Nanobody variants against a DUF3870 domain-containing protein

The site on this DUF3870 domain-containing protein from Pseudomonadota posed a mixed chemical problem: a binder had to cover nonpolar helical side chains while accommodating a charged arginine and a loop rich in polar groups. All structures and binding effects described here were computed rather than measured, and remain predictions.

Target sequence: MSDVRTVLVSGYSAAPKGTSMFEEFKHAGVVLEIDPATNVIVAVDATFVTQLARSFYSRLIVGYDVSNGMAPLERLISTAVHTPSREALIVATRAAVQRYFQIRDNRG

Starting nanobody: QVQLQESGGGLVQPGGSLRLSCAASGFTFNVLFMSWVRQAPGEGREWVSSIVVIDGSAYYADSVKGRFTIARDNVKNTLYLLMDSLKSDDTAVYYCARVENNGRYTTSWGQGTQVTVSS

Computed backbone of the complex, before any changes:
């Protein structure tokens, strides 16, 4: 009973129904592994991006303590990432972190 | 050795005001932003506000927008949170945080200062 495992959460961003925007870079799925003892993102994976973009995104957000709020991190993402999927990645990441806090708050 | 020390908490009536301070000691070059984070009894930590060190851009949780102001004095190396129109649900321990990037994110935390808004 002494060890706490990390938590896996996901978030998804999708284009509005009935548009061609379902087809390409307007979608993102993000999976975060978060250490609940520290609230630190320890790993991330994302869909709909190249291997280079995925690796860059991981280096950008891994290590972030999400209890510092998402707005500053989203600022850093917006400054560093200049690809068509940027907004979708931000929305999906925010959703995953929101899910993390919902799960954490329900465990007490 | 304490690197971040909060002060200025106390008991205040609803509608009242407080100014929190966070004195930082030591020199750090790679500070990205500083934050206020609060924790009410029986709750997890809740982000309140952040300020980006390089340009002073400020961000606020929806629950405090228009009532709280974050500010930083670069000369004194002190972070402030000016709290107006305080409500009972603002009652919490308020922590100062400093986020650095030295190749990885590193967050330093203060010990906290208690704010109690009496009902």
């Amino acid at each position: 009973m002494s060890d706490v495992r990390t938590v896996l959460v996901s978030g998804y961003s999708a284009a509005p129904k009935g548009t061609s925007m379902f087809e390409e870079f307007k979608h993102a799925g993000v999976v975060l592994e978060i250490d609940p003892a520290t609230n630190v993102i320890v790993a991330v994976d994302a869909t709909f991006v190249t291997q280079l973009a995925r690796s860059f995104y991981s280096r950008l957000i891994v290590g972030y303590d999400v209890s510092n709020g998402m707005a500053p991190l989203e600022r850093l993402i917006s400054t560093a990432v200049h690809t068509p999927s940027r907004e979708a990645l931000i929305v999906a990441t925010r959703a995953a972190v929101q899910r993390y806090f919902q799960i954490r708050d329900n465990r007490g | 050795q304490v690197q971040l020390q909060e002060s200025g908490g106390g008991l205040v009536q609803p509608g009242g005001s407080l100014r929190l301070s966070c004195a930082a000691s030591g020199f750090t070059f790679n500070v990205l932003f500083m934050s206020w984070v609060r924790q009410a009894p029986g709750e997890g930590r809740e982000w309140v506000s952040s300020i980006v060190v390089i340009d002073g851009s400020a961000y606020y949780a929806d629950s405090v927008k228009g009532r709280f102001t974050i500010a930083r004095d670069n000369v004194k190396n002190t972070l402030y949170l000016l709290m107006d129109s305080l409500k009972s649900d603002d009652t919490a321990v308020y922590y100062c945080a400093r986020v650095e990037n030295n190749g990885r994110y590193t967050t330093s935390w203060g010990q906290g200062t208690q704010v109690t808004v009496s009902s």

Numbering is sequential along each chain and follows no antibody scheme. Every swap was made in the nanobody, on the best design so far (the current lead), and was carried forward only where stated.

The first mutant, T107A, changed a CDR3 threonine that grazed target D65 and N68. The binder was now predicted to bind far less readily. No reliable pose emerged, and such light contacts did not explain so large a loss.

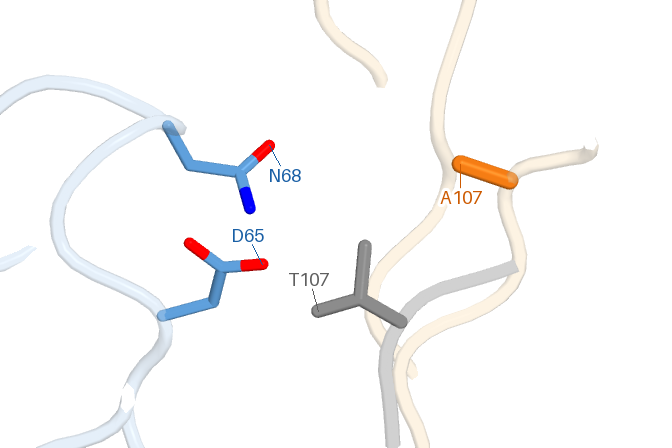
T107A laid onto the lead's pose near target D65 and N68, with the old side chain gray, the new one orange and target residues blue. Each close-up shows one of several predicted models, with close polar atoms joined by dashes; the text goes by what most predictions agree on, which may be fewer bonds.

F33T replaced a CDR1 ring that rested against target Y64, N68 and P72. With it in place, modelled binding was much weaker than for the current lead. The complex was uncertain, but a polar, beta-branched residue may have suited this largely nonpolar spot poorly.

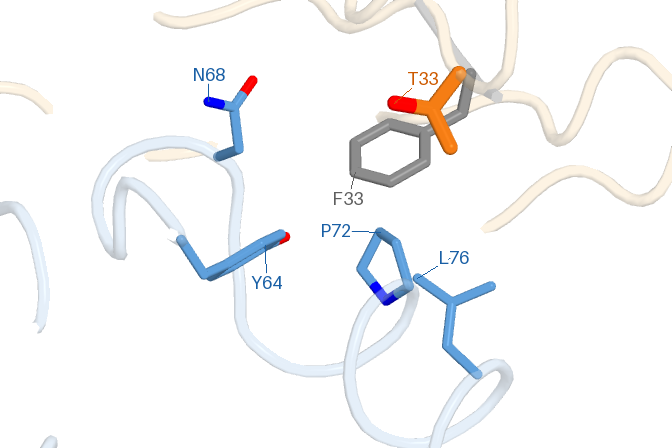
F33T laid onto the lead's pose near target Y64, N68 and P72.

Y105A removed a CDR3 tyrosine that hydrogen-bonded to the target's L60 backbone and lay against its I61, G63, Y64 and L76. If tested, this mutant would be expected to come out far behind the current lead. It could not be placed confidently; alanine probably left too much of the patch uncovered.

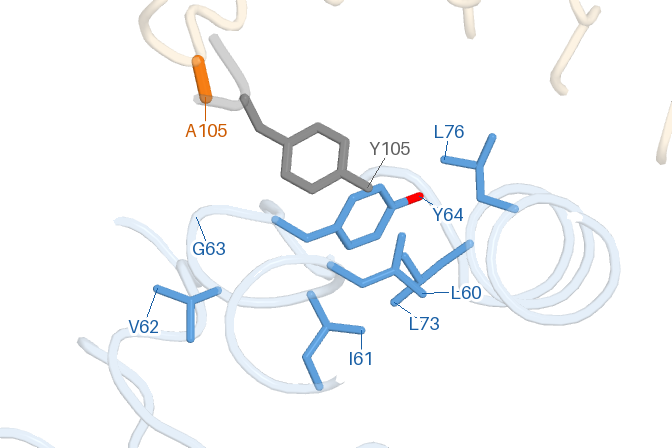
Y105A laid onto the lead's pose near target L60, I61, Y64 and L76.

Y105F took from that tyrosine only the hydroxyl bonded to target L60. Put simply, the swap was predicted to make the binder stick more tightly, and the mutant became the current lead. Phenylalanine kept the packing against target I61, G63, Y64 and L76, suggesting that the hydrogen bond had not repaid the cost of taking the hydroxyl out of water.

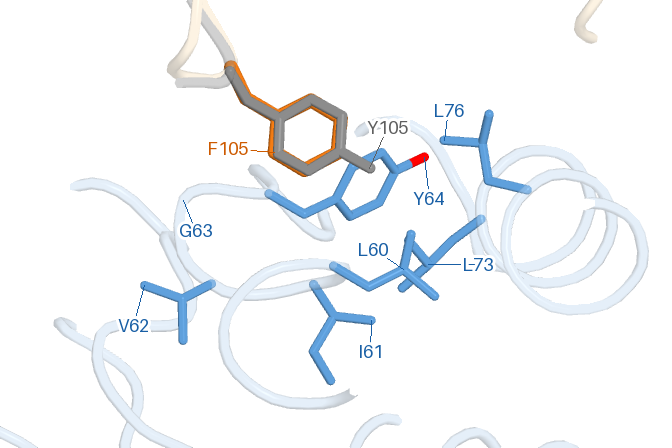
Y105F beside target L60, I61, G63, Y64 and L76.

V99T altered a CDR3 valine that leaned on target N68. Judged against the current lead, its computed hold was far looser. No dependable pose was found. Threonine nearly matches valine in shape, so the likely cost was a hydroxyl where a methyl had been.

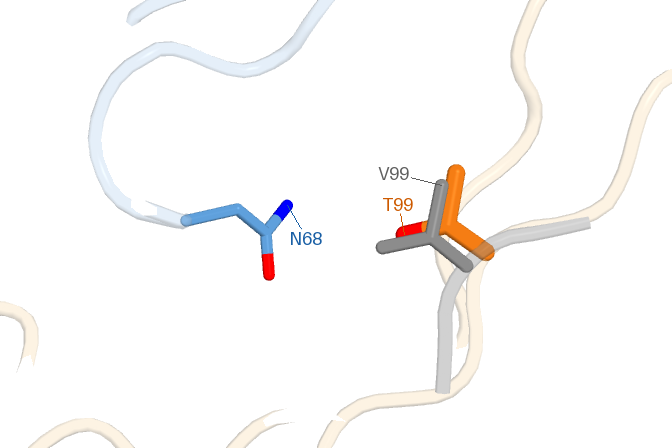
V99T beside target N68.

S35G+D55R changed a CDR1 serine that hydrogen-bonded to target N68 and a CDR2 aspartate that formed a salt bridge with target R75. Predicted affinity stood far below that of the current lead, and the binding geometry was unresolved. An arginine facing another should repel it, and glycine has no hydroxyl to offer, but neither swap could be blamed alone.

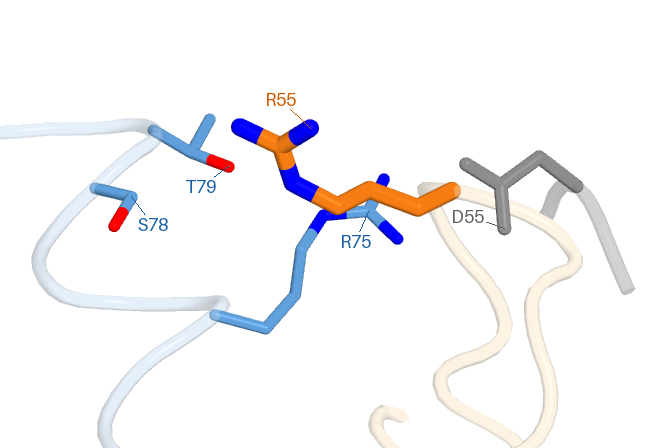
D55R laid onto the lead's pose near target R75, S78 and T79.

S50L+A97N enlarged a CDR2 serine that brushed target N68 and P72, and a CDR3 alanine that just reached the same asparagine. The binder was now expected to bind far less readily. No convincing complex emerged; either swap, or both, may have crowded target N68.

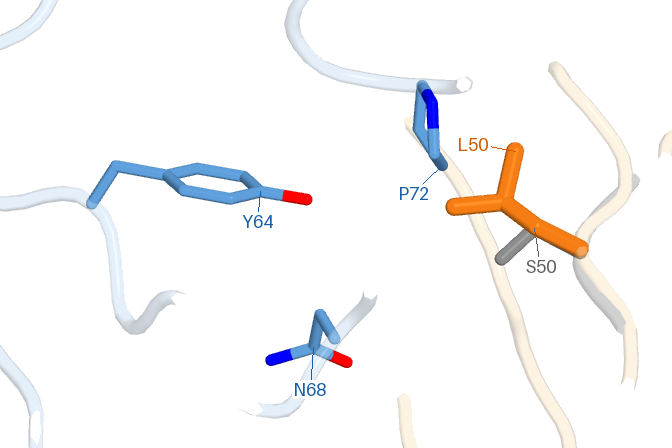
S50L laid onto the lead's pose near target Y64, N68 and P72.

L32F+F105Y replaced a CDR1 leucine lying on target L76 and restored the hydroxyl to the ring covering target I61, G63, Y64 and L76. With both in place, predicted binding was much weaker than for the current lead, and the pose was uncertain. Tyrosine had already trailed phenylalanine, and extra bulk at binder position 32 may have added to the loss.

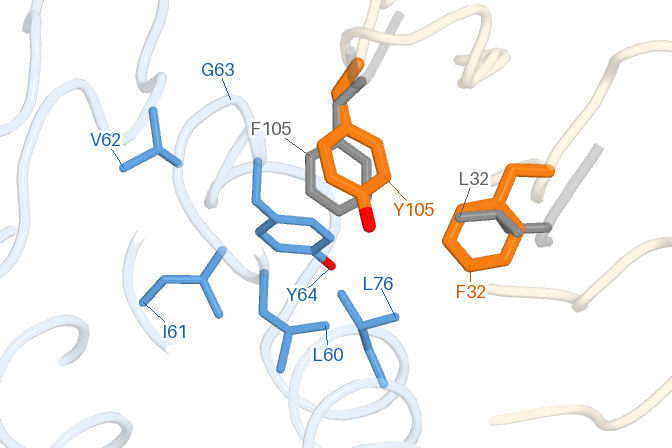
L32F+F105Y beside target L60, I61, Y64 and L76.

S35I exchanged the serine that hydrogen-bonded to target N68 for isoleucine. In a test, it would be expected to finish far behind the current lead. Its contacts could not be assigned, but isoleucine cannot make that side-chain bond and probably needed more room than was available.

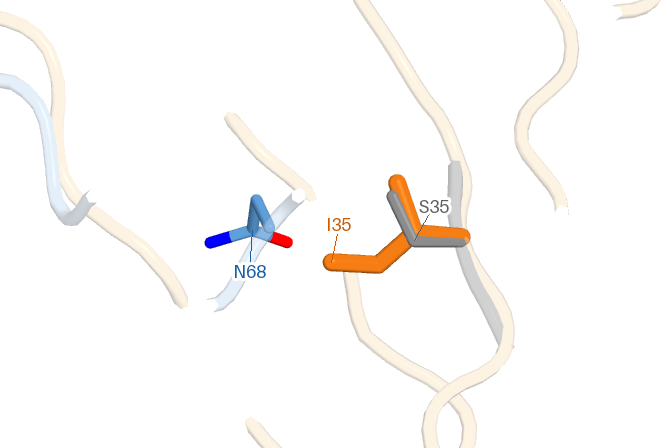
S35I laid onto the lead's pose near target N68.

F105V put valine in place of the ring lying across target I61, G63, Y64 and L76. In short, the modelled binder stuck far less tightly. It had no trustworthy pose, and the short side chain presumably could not span the patch.

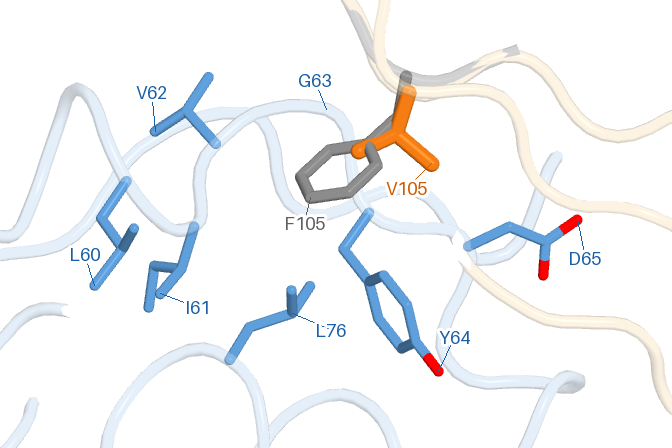
F105V laid onto the lead's pose near target I61, G63, Y64 and L76.

F105I replaced the same ring, with the same contacts, by the slightly longer isoleucine. Against the current lead, its predicted hold was far looser, again without a settled pose. In this background, at least, the interface seemed to depend on a broad aromatic face there.

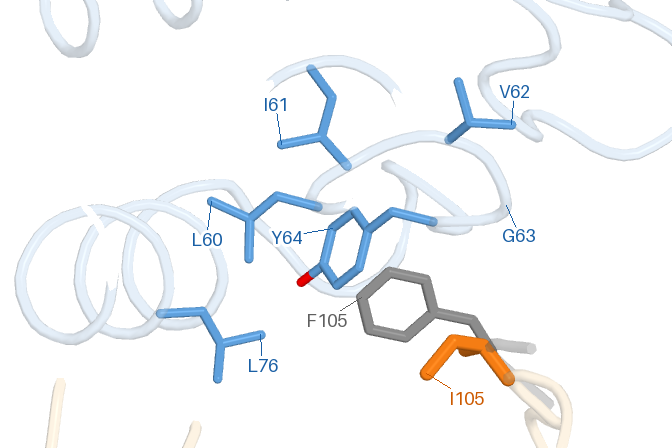
F105I laid onto the lead's pose near target I61, G63, Y64 and L76.

S57Q+F105W changed a CDR2 serine that hydrogen-bonded to target R75 and enlarged the ring on target I61, G63, Y64 and L76. Computed affinity stood above that of the current lead, and both swaps were carried forward. Binder Q57 only grazed target R75. Binder W105 hydrogen-bonded to the target's L60 backbone and packed against its G63, Y64, L73 and L76, while binder S50 gained a hydrogen bond to the backbone of target N68. The indole, combining a wide surface with an NH donor, plausibly helped, although the swaps were not separated.

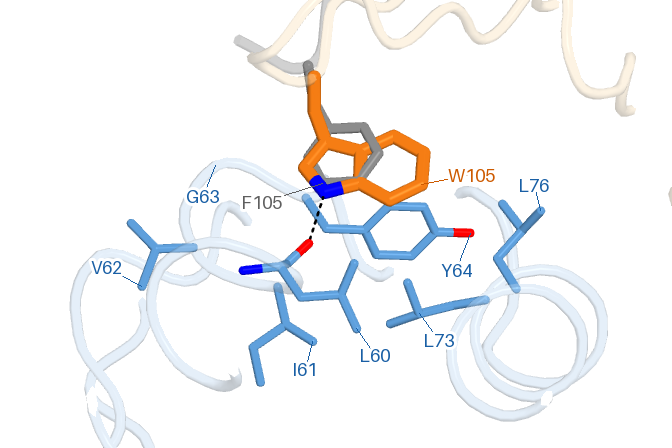
F105W beside target L60, G63, Y64, L73 and L76.

Y59V shortened a CDR2 tyrosine that sat against target A71. The binder was now predicted to bind less readily. Valine still packed against target A71 and also met P72, so the contacts alone did not explain the decline.

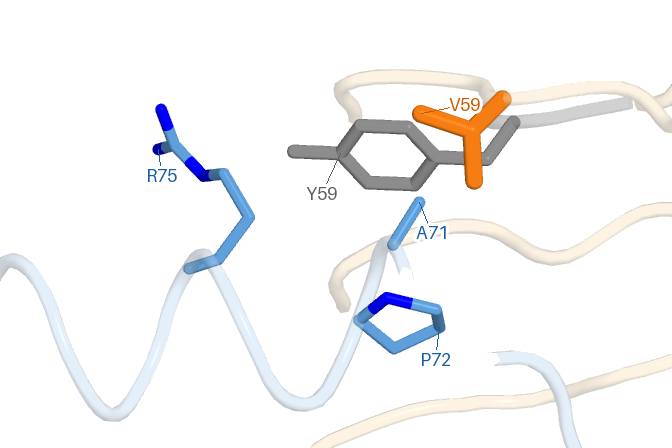
Y59V beside target A71, P72 and R75.

F33A cut back the ring resting on target Y64, N68 and P72 to a methyl group. With it in place, modelled binding was stronger than for the current lead, and the swap was kept. Alanine retained only the contact with target P72, which binder L32 now also packed against. A small nonpolar residue may have let CDR1 settle against the helix in a way threonine could not, though threonine had been tried in a different background.

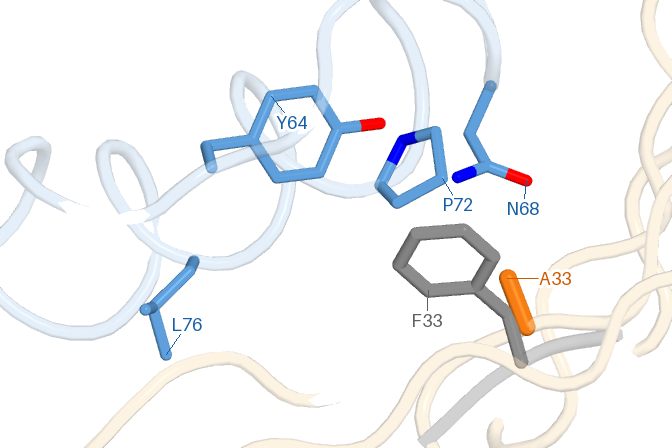
F33A beside target Y64, N68, P72 and L76.

L32F, this time alone, replaced the leucine now lying on target P72. If tested, it would be expected to fall far behind the current lead. No reliable complex was obtained. Both mutants carrying this swap fared badly, consistent with too little room for a rigid ring.

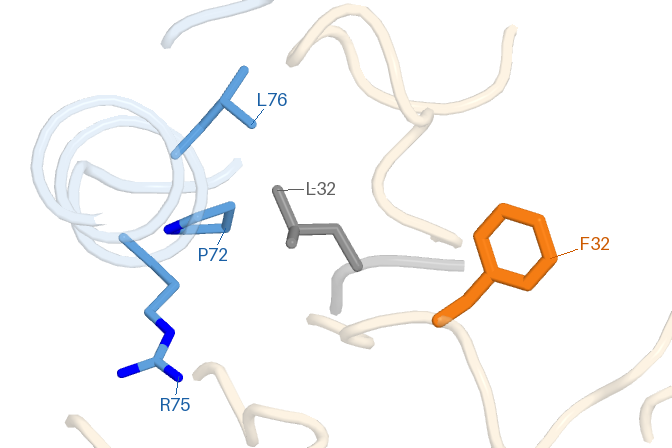
L32F laid onto the lead's pose near target P72, R75 and L76.

T107Y replaced a threonine that by now hydrogen-bonded to target N68. Put simply, the binder was predicted to stick about as before, and the current lead stayed. Tyrosine hydrogen-bonded to the backbone of target G63 and D65 and packed against target Y64, D65 and N68, while binder N101 reached target L76. These gains may only have offset the lost bond. Unlike alanine, both tolerated residues carried a hydroxyl.

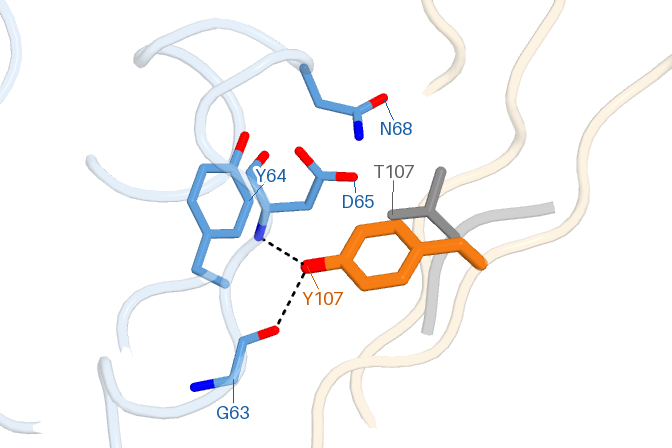
T107Y beside target G63, Y64, D65 and N68.

W105I removed the indole that bonded to the target's L60 backbone and covered its G63, Y64, L73 and L76. Judged against the current lead, the computed hold was neither clearly firmer nor looser, so tryptophan stayed. Isoleucine kept contact with target G63, Y64 and L76. Binder L32, S50 and V52 gained packing against target L76, P72 and A71, respectively, while binder T107 lost its bond to target N68. Isoleucine had been very costly earlier; with A33 and Q57 present, the binder may have been able to shift and compensate.

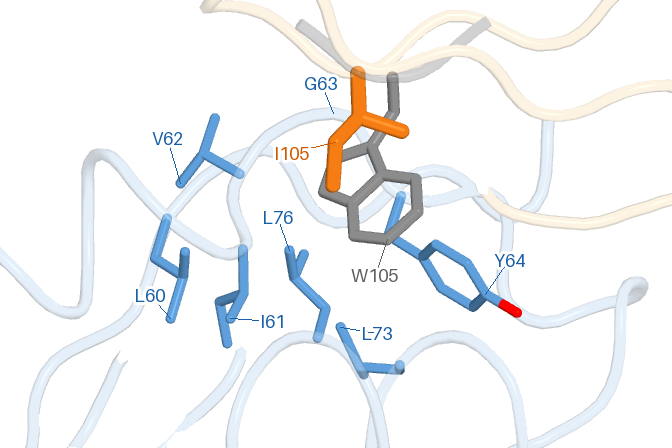
W105I beside target L60, G63, Y64, L73 and L76.

S50F put a ring in place of the serine that hydrogen-bonded to the backbone of target N68. Predicted affinity stood far below that of the current lead, with no credible pose. Loss of the hydroxyl and crowding were the likely causes, in keeping with the mutant that carried leucine here.

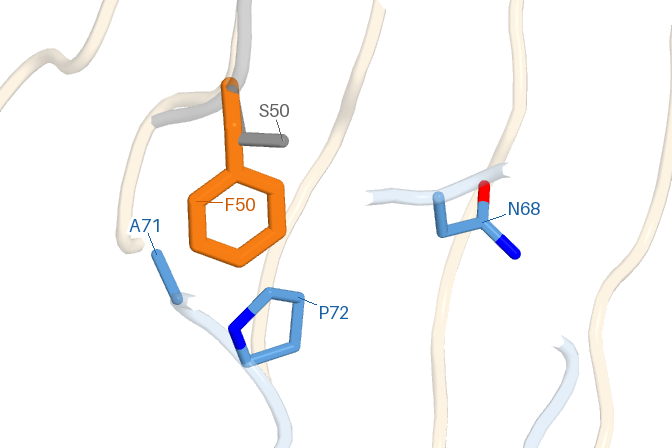
S50F laid onto the lead's pose near target N68, A71 and P72.

The best design overall was F33A+S57Q+Y105W relative to the start. It was predicted to bind far better than the starting nanobody, and its interface was modelled with confidence.

Final sequence: QVQLQESGGGLVQPGGSLRLSCAASGFTFNVLAMSWVRQAPGEGREWVSSIVVIDGQAYYADSVKGRFTIARDNVKNTLYLLMDSLKSDDTAVYYCARVENNGRWTTSWGQGTQVTVSS

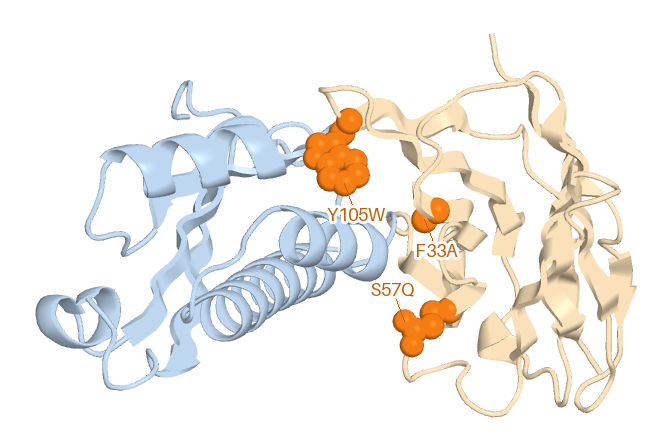
The whole final complex, with the target pale blue, the binder pale orange and the side chains that differ from the start as orange spheres.

For this target, the predictions favored a large hydrophobic side chain at binder position 105, covering target G63, Y64 and L76. Tryptophan also reached target L73 and the L60 backbone. Alanine and valine fared badly, and isoleucine was tolerated only in the later background. Along the target helix bearing A71, P72 and R75, the preferred binder had leucine at 32, alanine at 33 and tyrosine at 59, with V52 packing against the arginine and D55 pairing with its charge.

Around target N68, the models favored small serines at binder positions 35 and 50, nonpolar valine at 99 and a hydroxyl-bearing residue at 107. Binder framework residues W47 and R45, never varied, supplied hydrogen bonds to target N68 and R104, respectively. The predictions argued against bulky residues at binder positions 35 and 50, phenylalanine at 32, threonine at 33 or 99, alanine at 107 and, on the evidence of a double mutant only, a positive charge facing target R75.